A tryptophan set in a loop, followed directly by an arginine and an aspartate, was the most distinctive residue of this site on the phage protein Gp77. The binder was a 66-residue miniprotein with an N-terminal loop and two helices.

Target sequence: MSDRQFQESKRIALQRQGWHCLRCGANIHDPSLWPGRSGHHRQLRRRADPAVRDLPCNIVELCGSGTTGCHGWAHAHPAEAERFGYIIPSWRDPLSVPIRDWNGDWWWLLSDGTAQRLTQIEIIEWQSDWKEQS

Starting binder sequence: RRSPLDGNSPPPNSLAAIVARPFFRFLSRVAPFLSRAERSALTAAYEPFAAEAKRIDERIARLERR

Every structure and outcome here was computed, so better and worse refer to predicted interfaces and never to measured affinities.

## Mutant 1: L5I

The first replacement exchanged leucine for isoleucine in the binder's loop. The starting design had no reliable placement on the target, so L5 had no contacts to assign. The mutant ranked worse. It could not be placed reliably either, which left no structural explanation, and the start remained the current lead.

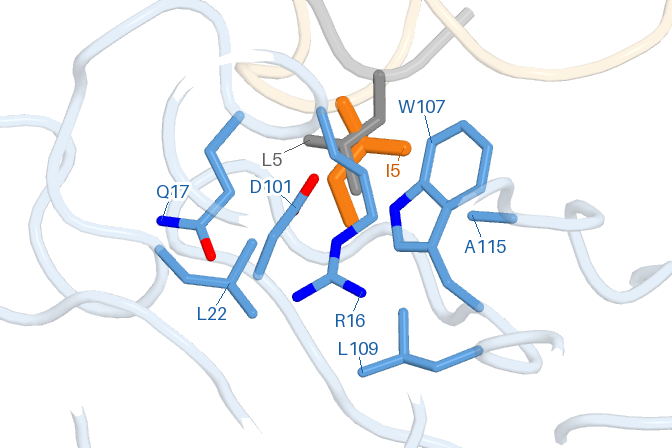
L5I near target R16, Q17, L22 and W107, with the old side chain gray, the new one orange and target residues blue. The close-ups each come from a single predicted structure, whose polar contacts are dashed; only those that persist from model to model count as bonds in the text.

## Mutant 2: T43R

T43 in helix 2, likewise without defined partners, became arginine. This ranked far better and became the current lead. The binder now had a credible position, with R43 forming salt bridges to target D49 and D93 and lying against V52 and L95. Arginine probably suited the spot because its long stem could cover nonpolar surface while its charged tip reached the acids.

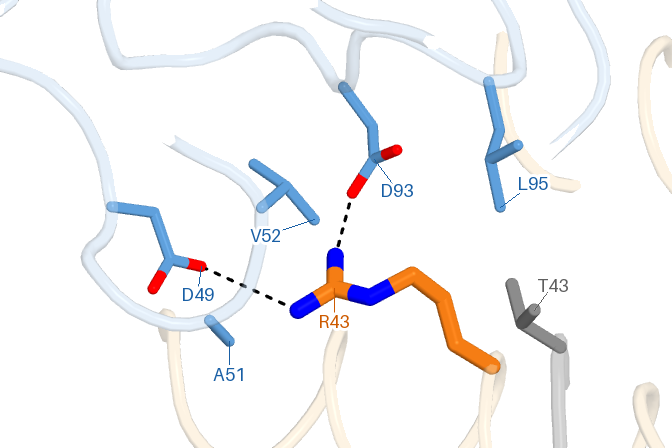
T43R with target D49, V52, D93 and L95.

## Mutant 3: S3R and F24Q

In the binder's loop, S3 had rested on target W107, while F24 in helix 1 had lain against target L95, W108 and L110. With arginine and glutamine in their places, the mutant came out behind in the prediction. R3 paired with target D105 but approached the positive R117. Q24 kept target W108 and hydrogen-bonded to the L95 backbone. Either charge repulsion or lost packing could have been responsible.

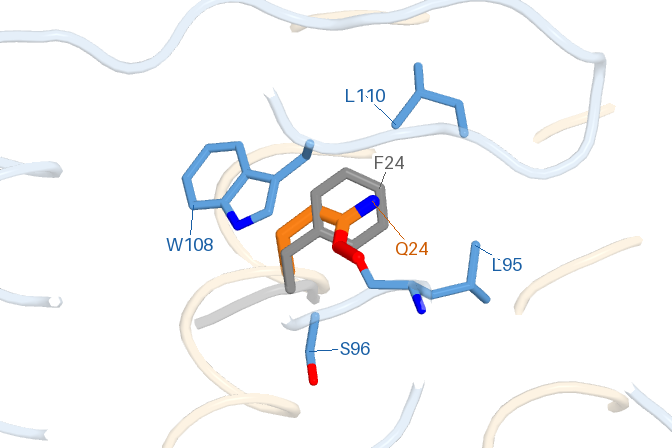
F24Q with target L95, W108 and L110.

## Mutant 4: L27K

Lysine replaced L27, a helix 1 residue that had leaned on target D93 and S96. Predicted binding was greatly reduced, and the binder lost its defined placement. Despite the nearby acid, this position may have been too enclosed to accept a charge.

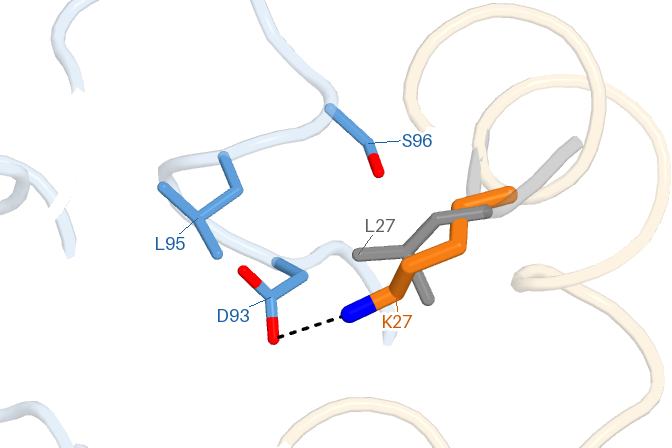
L27K with target D93, L95 and S96.

## Mutant 5: F24N

The binder's F24 ring, seated against target L95, W108 and L110, was next exchanged for asparagine. The mutant ranked better and was carried forward. N24 hydrogen-bonded to the target's L95 backbone and stayed against W108, while binder P10 and A20 picked up target L110. A small amide apparently satisfied the backbone and let its neighbours settle in. Glutamine had made the same contacts, so its earlier result could have reflected its extra length or the accompanying S3R.

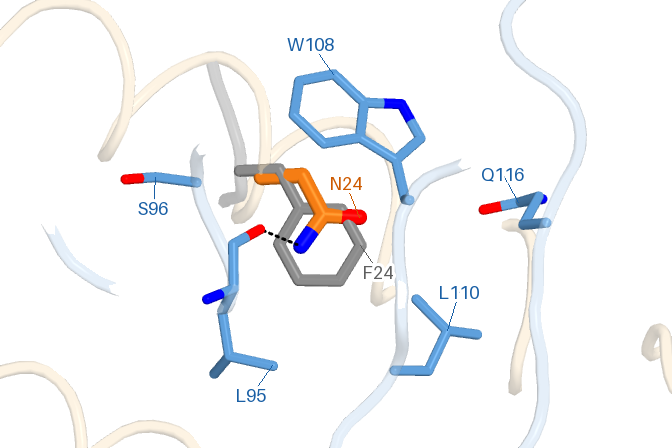
F24N with target L95, S96, W108 and L110.

## Mutant 6: S3L and R39Y

Leucine replaced S3, beside target W107, and tyrosine replaced R39 in helix 2, which had lain on target W91 and hydrogen-bonded to the backbone of S90 and W91. This pair ranked far worse. No dependable arrangement of the complex remained. Losing the arginine's backbone bonds was a plausible cause, although S3L could not be excluded.

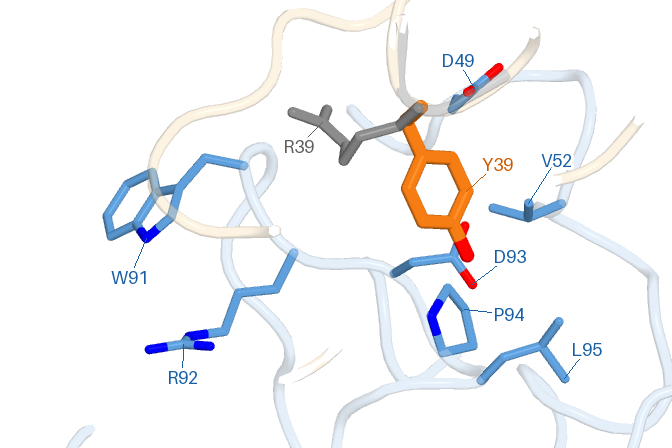
R39Y, laid onto the earlier design's pose, with target D49, W91, R92 and D93.

## Mutant 7: R25N, P32R and P48R

Three binder positions changed together. In helix 1, R25 had formed salt bridges with target E122 and E125, and P32 had touched target W91; P48 in helix 2 had no persistent partner. Predicted binding improved, and all three replacements entered the current lead.

N25 hydrogen-bonded to target E122, binder R29 took over the bridge to E125, and R32 stayed on target W91. R48 found no lasting contact. Removing prolines may have steadied the helices, but no replacement could be credited alone.

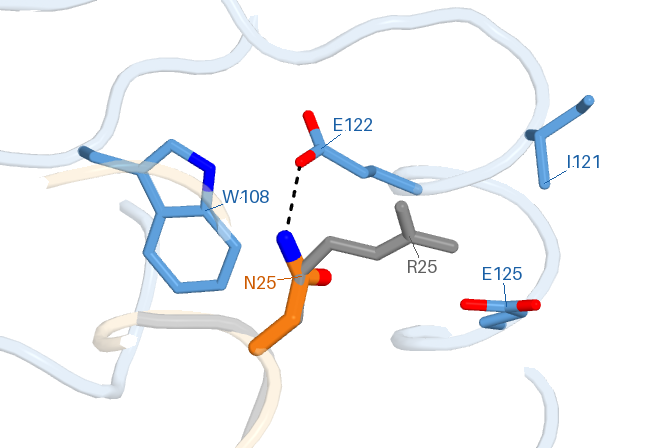
R25N with target W108, E122 and E125.

## Mutant 8: Y46F

This replacement removed the hydroxyl from Y46, which sat in helix 2 against target L95. It ranked worse than the current lead. F46 still met L95, and binder A17 even gained a backbone hydrogen bond to target Q116, so the contacts did not explain the decline.

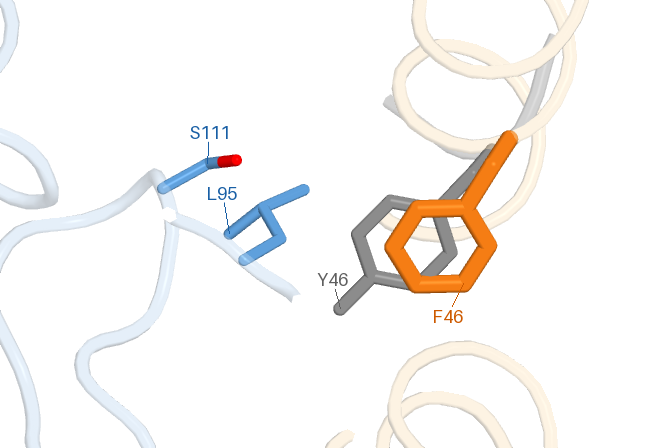
Y46F with target L95 and S111.

## Mutant 9: R29K and A31D

Both replacements fell in helix 1, where R29 had paired with target E125 and A31 had only grazed target W91 and R92. The mutant came out ahead in the prediction and became the current lead. K29 preserved the salt bridge, while D31 settled against W91 and R92 and hydrogen-bonded to target S96. Those new contacts may explain the gain, though neither replacement was tested separately.

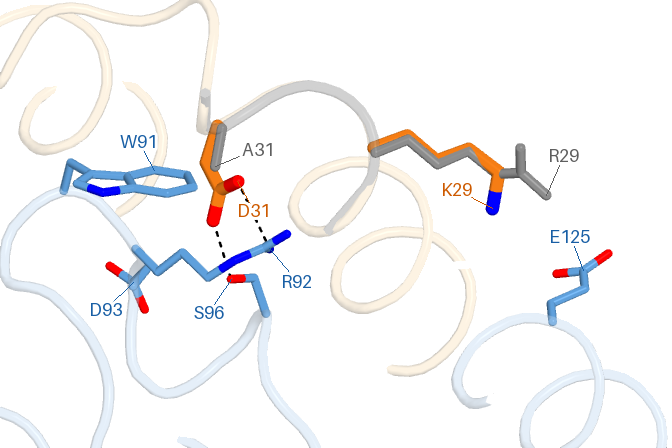
A31D and R29K with target W91, R92, S96 and E125.

## Mutant 10: D31W and R36H

Tryptophan replaced D31, the partner of target W91, R92 and S96, and histidine replaced R36, which had rested on target D49 from helix 2. Predicted binding fell sharply. H36 hydrogen-bonded to D49 and W31 still met W91 and R92, but the bond to S96 vanished, as did binder S28's bonds to that stretch. The bulky indole may have disturbed this polar network, with the histidine's share unresolved.

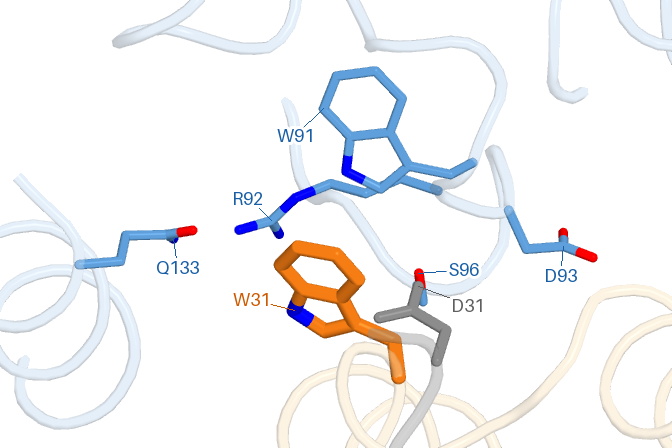
D31W with target W91, R92, D93 and S96.

## Mutant 11: R21L

From helix 1, R21 had lain along target Q116, bonded to the R117 backbone and formed a salt bridge with E122. Leucine in its place ranked far worse. L21 touched target L110 and Q116, but the polar links were gone, and binder N25 lost its bond to E122. New nonpolar contact seemed a poor substitute for the arginine's charge and hydrogen bonding.

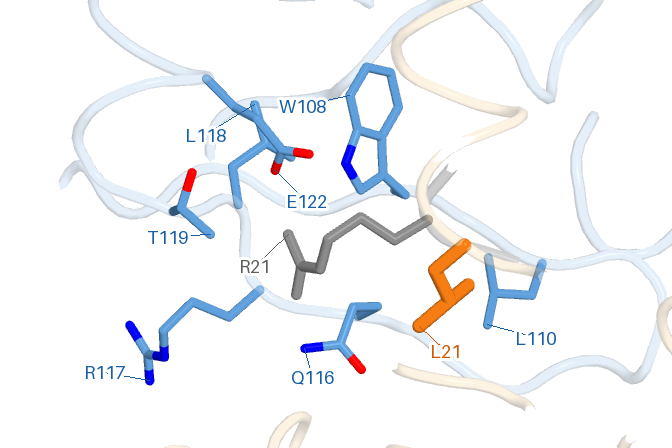
R21L with target L110, Q116, R117 and E122.

## Mutant 12: R43W

In the current lead, R43 paired with target D93 and covered V52 and L95. Exchanging it for tryptophan reduced predicted binding. W43 spread further, onto target L55, C57 and S111, but offered D93 only a neutral hydrogen bond, and binder E47 no longer rested against S111. The charge pair probably mattered more than the added surface.

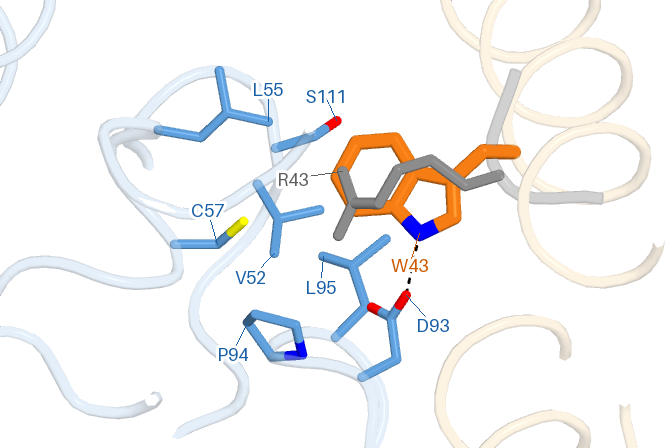
R43W with target V52, L55, C57, D93 and L95.

## Mutant 13: N8Q, R36H and R39F

The binder's loop residue N8 had touched target R16 and bonded to the backbones of Q15 and A115. In helix 2, R36 had met target D49, and R39 had held the target's S90 and W91 backbone. The triple replacement came out far behind in the prediction. Q8 lost the Q15 bond, H36 scarcely reached D49, and F39 retained only contact with target D93. As with R39Y, an aromatic ring had displaced a backbone-binding arginine, a suggestive parallel that did not isolate the cause.

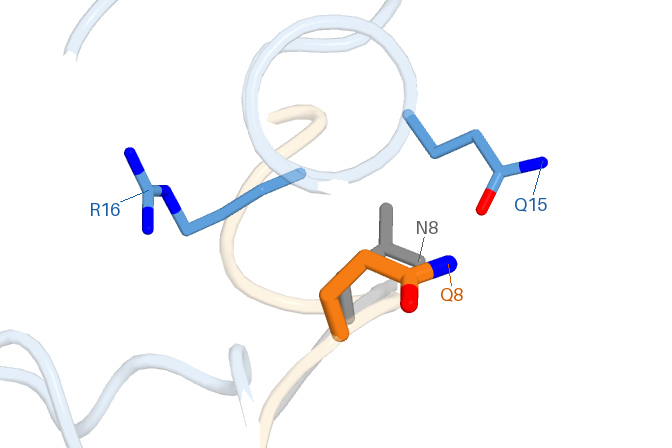
N8Q with target Q15 and R16.

## Mutant 14: N24A, R43T and Y46F

These binder positions surrounded target L95: N24 had bonded to its backbone, while R43 and Y46 had pressed against it, with R43 also bridging to target D93. The mutant ranked far worse. A24 kept only target W108, T43 merely hydrogen-bonded to D93, and F46 had no stable partner. The combined loss of the salt bridge and the grip on L95 was the likely reason.

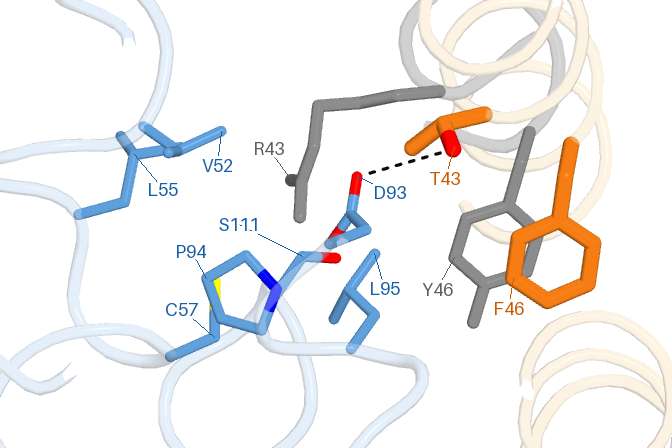
R43T and Y46F with target V52, D93, L95 and S111.

## Mutant 15: R1V, D6E and R21P

All three original residues had engaged target R117: R1 by a backbone hydrogen bond despite their like charges, D6 by a salt bridge, and R21 by a bond to its backbone, alongside the bridge to target E122. Predicted binding was reduced. V1 moved to target W102 and N103, E6 kept the aspartate's contacts, and P21 touched only target Q116. Losing R21's polar links probably hurt again, perhaps partly offset by new loop contacts.

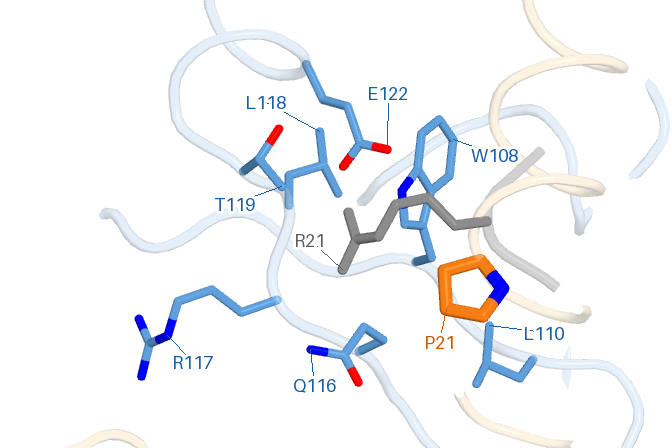
R21P with target Q116, R117 and E122.

## Mutant 16: P4E and A20T

P4 in the binder's loop had sat on target W102, and A20 in helix 1 on target L110. With glutamate and threonine there, the design ranked far worse. E4 reached target G18 and H20 as well as W102, while T20 traded L110 for a hydrogen bond to target Q116. A looser loop or the loss of a snug nonpolar contact might each have contributed.

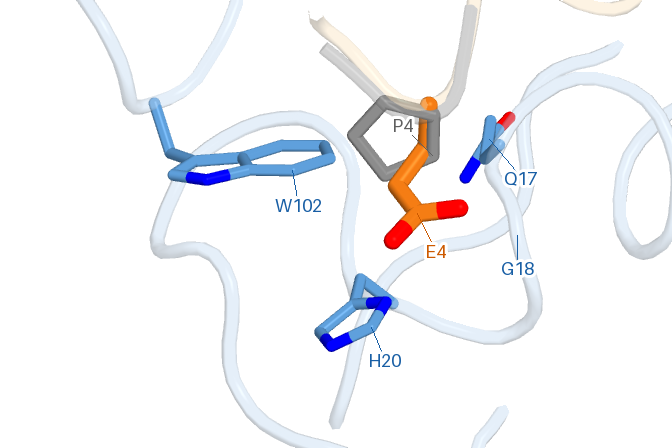
P4E with target G18, H20 and W102.

## Mutant 17: R36Y

Tyrosine replaced R36, the helix 2 residue lying against target D49. Predicted binding was essentially unchanged, and the current lead was kept. Y36 added a hydrogen bond to D49, but binder R39 lost its bond to target S90 and binder E47 eased off target S111, so gains and losses may have cancelled.

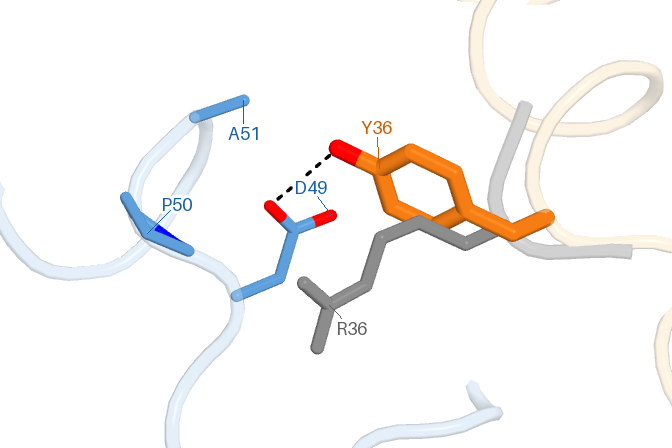
R36Y with target D49, P50 and A51.

## Mutant 18: P4S

The binder's P4, which rested on target W102, was now changed alone, to serine. This mutant came out behind in the prediction. S4 only brushed target W102, W107 and R117, suggesting that the proline ring supplied useful packing and loop stiffness, the latter also missing with glutamate.

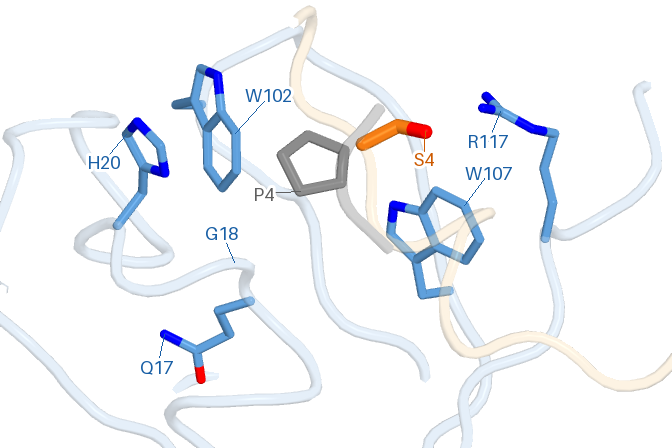
P4S with target W102, W107 and R117.

## Mutant 19: D31F

Phenylalanine replaced D31, which had lain against target W91 and R92 and bonded to S96. The mutant ranked far worse. F31 contacted target W91, R92 and D93, but neither it nor binder S28 hydrogen-bonded to S96. This single replacement echoed D31W and supported the inference that the position favored a small polar group over an aromatic ring.

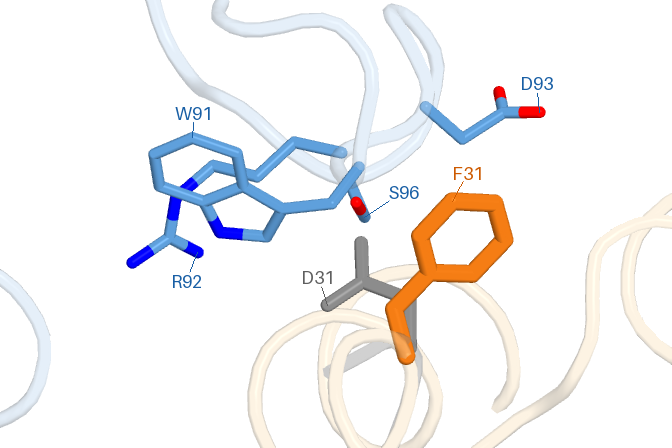
D31F with target W91, R92, D93 and S96.

## What the predictions favored

The best design overall was mutant 9, carrying F24N, R25N, R29K, A31D, P32R, T43R and P48R. It ranked far better than the start and had a confidently predicted interface.

Final binder sequence: RRSPLDGNSPPPNSLAAIVARPFNNFLSKVDRFLSRAERSALRAAYERFAAEAKRIDERIARLERR

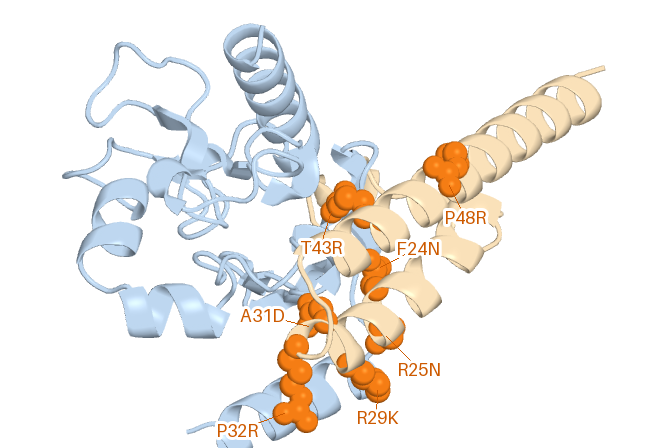
The whole final complex, with the target pale blue, the binder pale orange and side chains that differ from the start as orange spheres.

The predictions favored a binder that held the target's S90 to S96 stretch with both helices. The clearest preference was arginine at binder position 43, pairing with target D93 while covering V52 and L95. Around it, the favored binder residues were asparagine at 24 for the target backbone, leucine at 27, a small hydrogen-bonding aspartate at 31 and tyrosine at 46. Arginine at 39 also appeared useful, although it was only changed alongside other positions.

Elsewhere, binder R21 tied helix 1 to target R117 and E122, and binder P4 held the loop against target W102. Position 36 tolerated tyrosine. The choices to avoid, on these predictions, were lysine at 27, aromatic rings at 31, serine at 4 and uncharged replacements for the arginines at 21 and 43. Broader hydrophobic contact repeatedly failed to make up for a lost salt bridge or a well-placed hydrogen bond.